Mutating a helical minibinder against a DUF2384 domain-containing protein

The binder covers a largely helical surface of its target, a DUF2384 domain-containing protein from Xanthomonadaceae. Leucines, isoleucines and a tyrosine give this surface a hydrophobic character, while arginines, a lysine and an aspartate add charge. All structures and binding effects described here come from computation, and none has been measured.

Target sequence: MHVNEAPLIPSTRRDLAGPALKAFFNIAERWGLSAGQERRLLGNPGRSTYFRWKRDRAGAVSGDVLERISYLLGIYKALHILFPDDAQADGWVHRANTAPPFGGTSALARMLGGHVADLYVVREYLDAQRGWN

Starting binder, 74 residues: MSKFEKIEKIIEEAAKNWKKDGEKKLDELAKLAKDIEKIALAVFIAEGIMANIGKLSEKDRKIFKKKLKKILKQ

Computed backbone of the complex, before any changes:
């Protein structure tokens, strides 16, 4: 479940930004994402901000960016629980999927839709798969 | 239980029961982490911090984060 009962205080958000950015760019590398795809997953930060984040693996992030990264971390985590083989787990986001959230496109295509809800839908789909074995 | 499910549970239990045995739980994680690929470990540690930090006092949060970051660097 999520932390809706207790919103993150600003000092906690600052403490999480570095680890979150580092983890995001590690995931992006594992998924083989382009700079444009990375920016879109992060909510389209300005180019100078994006390159500073990527270079430094640090910097201030908004609550929106942190929320997006949180969903992406959950997606990565669920995949590596569902798929013991790293190649299968890391390749999943690229594979065409006929399940209703994807309708024959890839999960990555859904995630690149630009809304936080797109990330949420993929996260929820994968969490449901964990519960069904 | 998968190694990733173990990591998830250890971090959650450490934060939930910090005063009882939280640091001991993170010492257990350190041992498990030696067998975990570094990129995957970074992801699960970062997510674990984000999901659980609110369960801890400000003082305990510093210790919790410090130990988890050390595990990632080992």
């Amino acid at each position: 479940m999520h932390v809706n009962e207790a919103p993150l205080i600003p000092s906690t958000r600052r403490d999480l930004a570095g680890p979150a950015l580092k983890a995001f760019f590690n995931i992006a590398e594992r998924w083989g994402l382009s700079a444009g795809q990375e920016r879109r997953l992060l909510g389209n930060p300005g180019r100078s901000t994006y390159f500073r984040w990527k270079r430094d693996r640090a910097g201030a992030v908004s609550g929106d960016v942190l929320e997006r990264i949180s969903y992406l971390l959950g997606i990565y985590k669920a995949l590596h629980i569902l798929f013991p083989d790293d190649a299968q787990a890391d390749g999943w986001v690229h594979r065409a999927n006929t399940a209703p959230p994807f309708g024959g496109t890839s999960a990555l295509a859904r995630m690149l839709g630009g809304h936080v809800a797109d990330l949420y839908v993929v996260r929820e789909y994968l969490d449901a798969q964990r519960g069904w074995n | 239980m998968s190694k990733f499910e173990k990591i998830e549970k250890i971090i959650e239990e450490a934060a939930k029961n910090w005063k009882k045995d939280g640091e001991k739980k993170l010492d257990e994680l350190a041992k498990l982490a030696k067998d975990i690929e570094k990129i995957a470990l970074a992801v699960f540690i970062a997510e674990g911090i984000m999901a659980n930090i609110g369960k801890l006092s400000e003082k305990d949060r510093k210790i919790f984060k410090k130990k988890l970051k050390k595990i990632l660097k080992q």

The binder's third helix lays I39, V43, F44, A46, E47, I49, M50 and I53 along the target, with helices 1 and 4 contributing further contacts. Salt bridges join binder E8 and E47 to target K77, binder E8 to target R130, binder E37 to target R30, and binder K65 to target D15. Each design mutates the baseline, meaning the best binder so far, and is compared with it.

1. When F4->Q + V43->W is introduced, the predicted complex is weaker. In the baseline, F4 on helix 1 rests against target H80, and V43 on helix 3 fits among target I27, L73 and Y76. Tryptophan may be too large for that site, but the variant has no reliable placement on the target, and either mutation could be responsible.

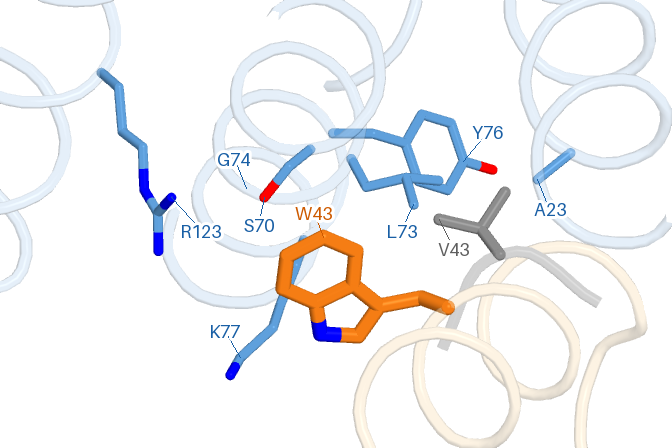
V43->W beside target L73, Y76 and K77, with the old side chain gray, the new one orange and target residues blue. Dashes in these pictures mark polar contacts in a single prediction; only those that persist from model to model count as bonds in the text.

2. With D35->E, the binder is expected to bind more tightly. Neither acid at this helix 2 position makes a lasting target contact. Elsewhere, binder M50 gains target A20 and binder I53 loses target T12, shifts that do not clearly explain the improvement. E35 joins the baseline.

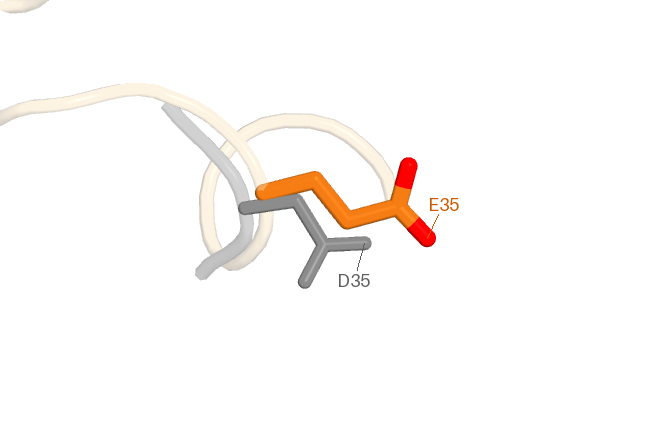
D35->E, with no target residue near enough to draw.

3. The prediction for F4->I + V43->Q is, in short, much worse. No dependable binding mode emerges. Glutamine puts a polar amide where valine meets target A23, I27, L73 and Y76, which is plausibly costly, although removing the aromatic ring beside target H80 may also matter.

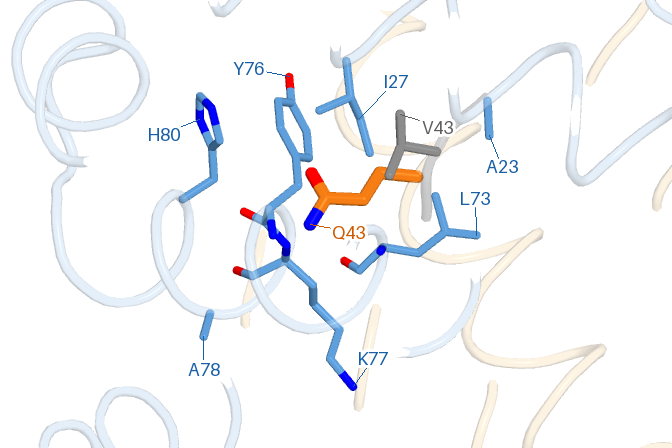
V43->Q overlaid on the earlier design's pose, near target A23, I27, L73 and Y76.

4. With F4->T + E5->V + E47->Y, predicted binding weakens sharply. The helix 1 mutations replace the partners of target H80 and I81. On helix 3, E47 lies against target L73 and pairs with target K77, using a charge that tyrosine lacks. The new contacts are uncertain, and the three effects cannot be separated.

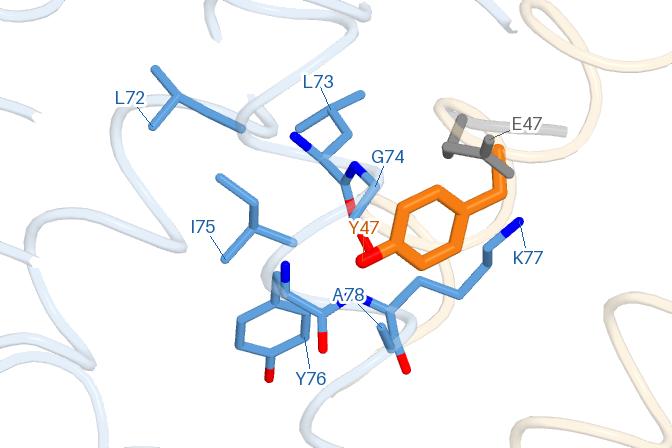
E47->Y overlaid on the earlier design's pose, near target L73, G74 and K77.

5. Relative to the baseline, F4->L + E47->S makes a far poorer predicted binder, with no trustworthy docked arrangement. Leucine keeps position 4 hydrophobic but offers target H80 no ring. Serine has neither the reach nor the charge that glutamate brings to target K77.

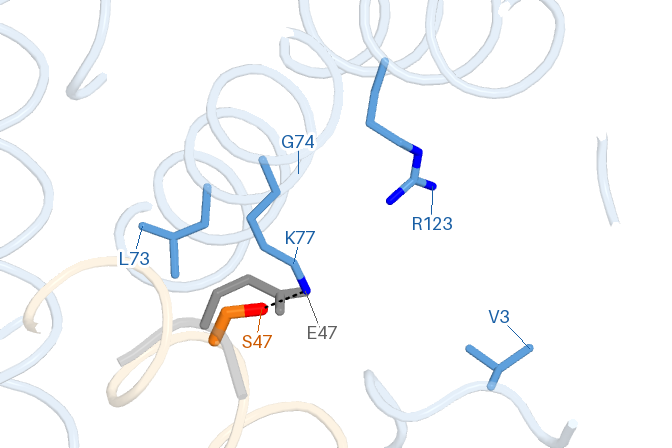
E47->S beside target L73, G74, K77 and R123.

6. When E5->N + E47->D is introduced, the modelled complex is much weaker, and its geometry is unresolved. Aspartate keeps the negative charge but is one methylene shorter, so reaching target K77 may require glutamate's length. This is tentative, because binder E5, the partner of target I81, changes too.

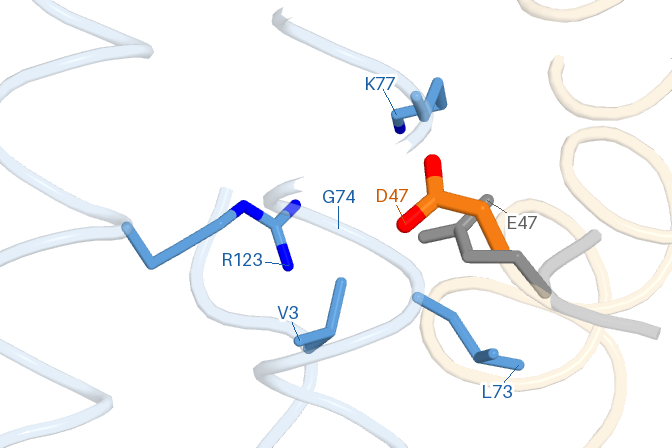
E47->D overlaid on the earlier design's pose, near target L73, K77 and R123.

7. With F44->Y + A51->W, the binder is expected to bind far less tightly. Both positions lie on helix 3, where F44 leans on target K77 and H80 and A51 has no stable partner. An added hydroxyl or a bulky indole could crowd the interface, but the model is too uncertain to show it.

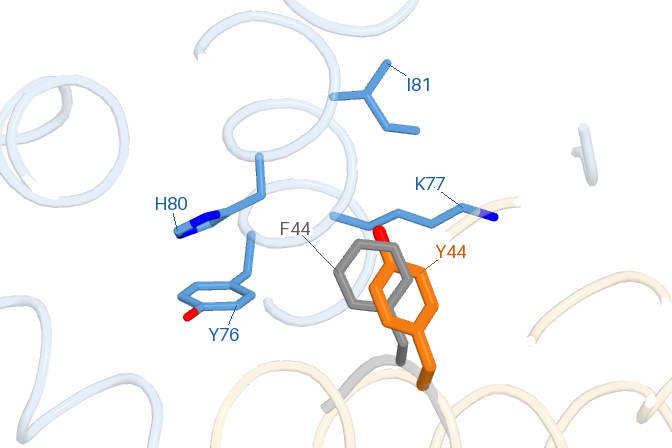
F44->Y beside target Y76, K77, H80 and I81.

8. The computed verdict on S2->V + I39->Q + K65->N is much worse. In the baseline, loop residue S2 only grazes target I81, I39 on helix 3 meets target N26 and R30, and K65 on helix 4 pairs with target D15. Lost hydrophobic packing and lost charge are both plausible causes, though the variant cannot be reliably placed.

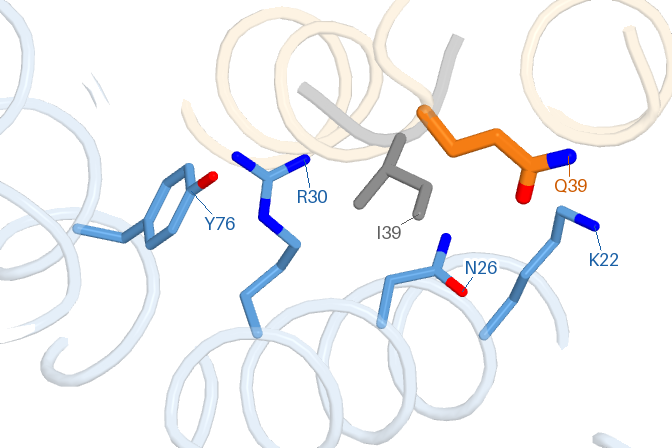
I39->Q beside target K22, N26, R30 and Y76.

9. With E37->R, predicted binding falls steeply, and no convincing complex forms. This single mutation reverses the charge of the loop residue that pairs with target R30. The likely explanation is that repulsion between arginines replaces a salt bridge.

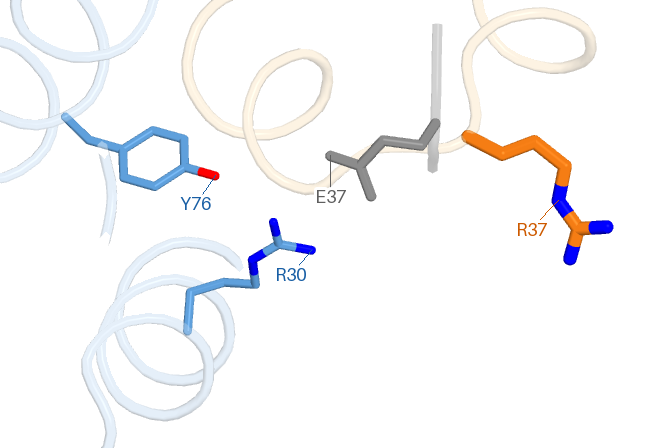
E37->R beside target R30 and Y76.

10. Relative to the baseline, E47->Q + K65->H gives a far poorer predicted binder. Glutamine keeps roughly glutamate's shape without its charge, and histidine is mostly neutral. The salt bridges to target K77 and D15 are therefore probably both forfeited, although the new contacts cannot be established.

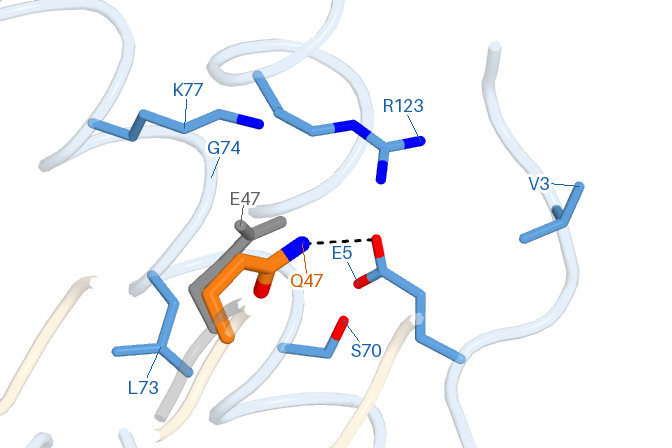
E47->Q beside target S70, L73, K77 and R123.

11. When A46->L + A51->I is introduced, the predicted complex is much tighter. On helix 3, L46 retains alanine's contact with target P19, and I51 brushes target V3 and K77. Binder E47 adds packing with target G74 and binder K65 a hydrogen bond to target T12, while binder F44 and M50 lose target H80 and A20, respectively. The larger aliphatic side chains may seat the helix better, but neither can be credited alone. Both enter the baseline.

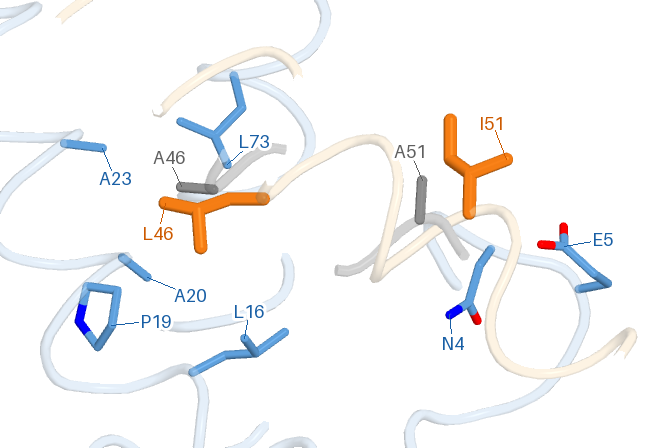
A46->L + A51->I near target L16, P19, A20 and L73.

12. With E37->L + I39->W + I51->L, the binder is expected to bind much less tightly. L37 gives up the salt bridge to target R30. W39 still meets that arginine and trades target N26 for Y76, while L51 makes only glancing contacts. The missing salt bridge is a reasonable suspect, in keeping with design 9.

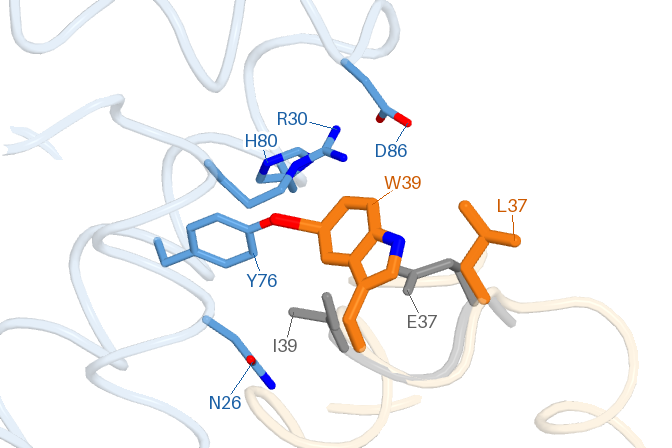
I39->W + E37->L near target N26, R30 and Y76.

13. Summed up briefly, E47->R is predicted to be far worse. Arginine still lies against target L73 and G74 and adds a hydrogen bond to the backbone of target S70. Binder I39 and L46 even gain target Y76 and L73, respectively. However, the salt bridge gives way to a positive charge near target K77 and R123, which appears to outweigh the added contacts.

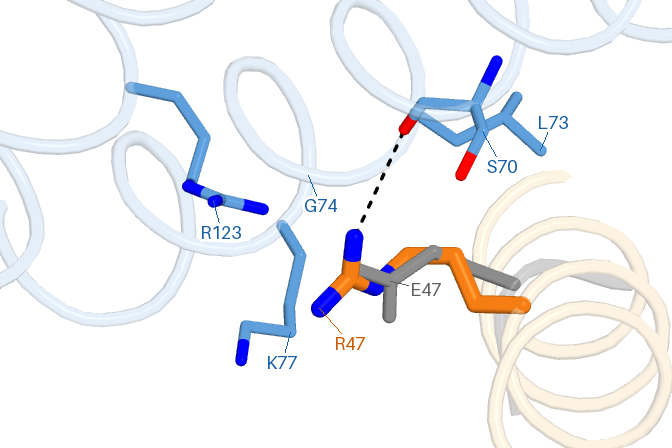
E47->R beside target S70, L73, G74, K77 and R123.

14. With I10->L + I39->L + K69->L, predicted binding improves. L39 keeps target N26 and R30 and also reaches A23, I27 and Y76. On helix 4, a lysine that skims target D15 becomes a leucine nestled against target L16. Position 10, on helix 1, has no steady target partner before or after. Binder V43 and K65 add packing with target K77 and D15, respectively. Broader hydrophobic coverage probably helps, and all three mutations are carried forward.

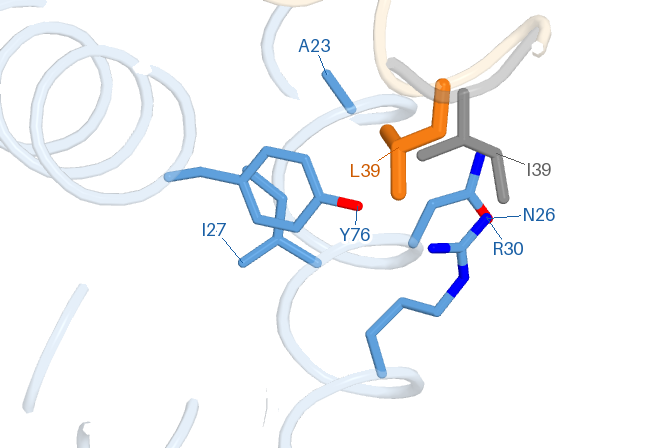
I39->L among target A23, N26, I27, R30 and Y76.

15. Relative to the baseline, E5->W + L46->F makes a far poorer predicted binder. W5 loses target I81. F46 leaves target P19 for L16, A20, L66, S70 and L73, while binder M50 loses target L66 and binder L69 loses target L16. The ring may be displacing its own neighbours, though W5 could also be at fault. A new salt bridge from binder E47 to target R123 does not compensate.

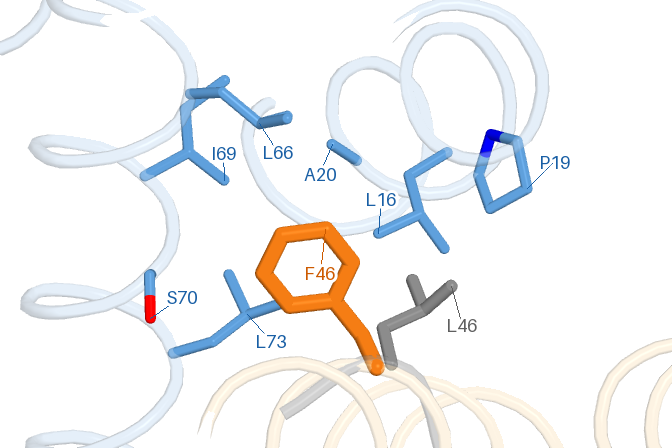
L46->F among target L16, P19, A20, L66, S70 and L73.

16. When E8->Q + E37->D + L69->K is introduced, the modelled complex is much weaker. On helix 1, Q8 offers a hydrogen bond to target K77 in place of salt bridges to K77 and R130. D37 still pairs with target R30, but K69 surrenders target L16. Binder E5, E47 and K65 also lose packing with target I81, L73 and D15, respectively. Reduced charge pairing and reduced packing may both contribute.

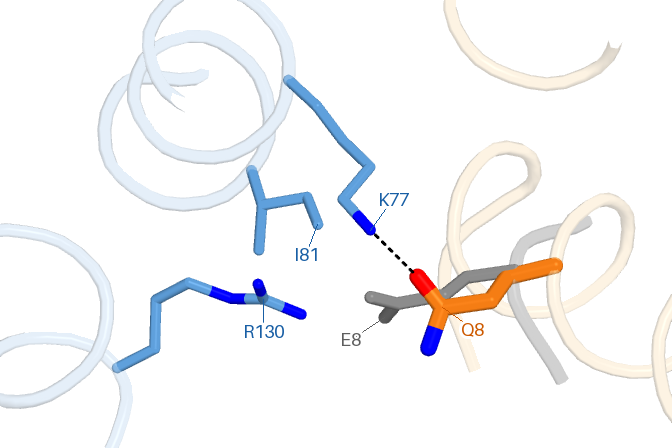
E8->Q beside target K77, I81 and R130.

The best binder overall is design 14, which carries I10->L + D35->E + I39->L + A46->L + A51->I + K69->L. It is predicted to bind far better than the starting binder, with a confidently modelled interface.

Final sequence: MSKFEKIEKLIEEAAKNWKKDGEKKLDELAKLAKEIEKLALAVFILEGIMINIGKLSEKDRKIFKKKLLKILKQ

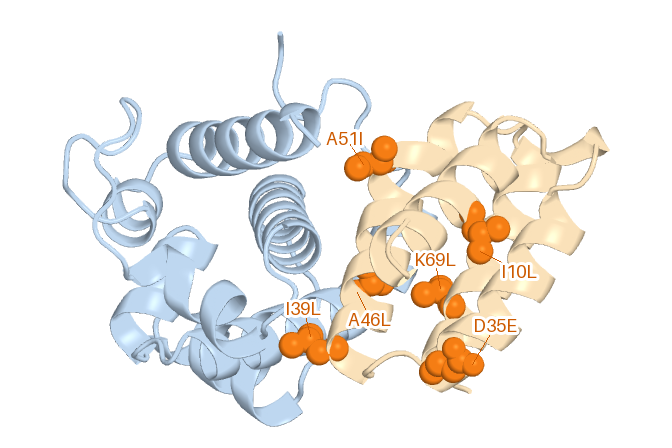
The whole final complex, with the target pale blue, the binder pale orange and side chains that differ from the start as orange spheres.

The predictions favor a binder that meets this target's basic residues with acids. The clearest cases are binder E47 opposite target K77 and binder E37 opposite target R30, since arginine alone at either position is very damaging. Binder E8, facing target K77 and R130, and binder K65, facing target D15, also appear worth keeping, though that evidence comes from combined mutations.

For packing, the predictions favor medium-sized hydrophobic side chains: binder L39 and V43 against target I27 and Y76, L46 against target P19, and I49, M50 and L69 around target L16. The favored binder also retains F4 and F44 and includes E35, I51 and L10, whose roles the contacts leave unclear. Designs that put aromatic residues at 39, 43, 46 or 51, or glutamine at 39 or 43, all fare worse, although always alongside other mutations. Those substitutions are best avoided, as is any gain in contacts that costs a complementary charge.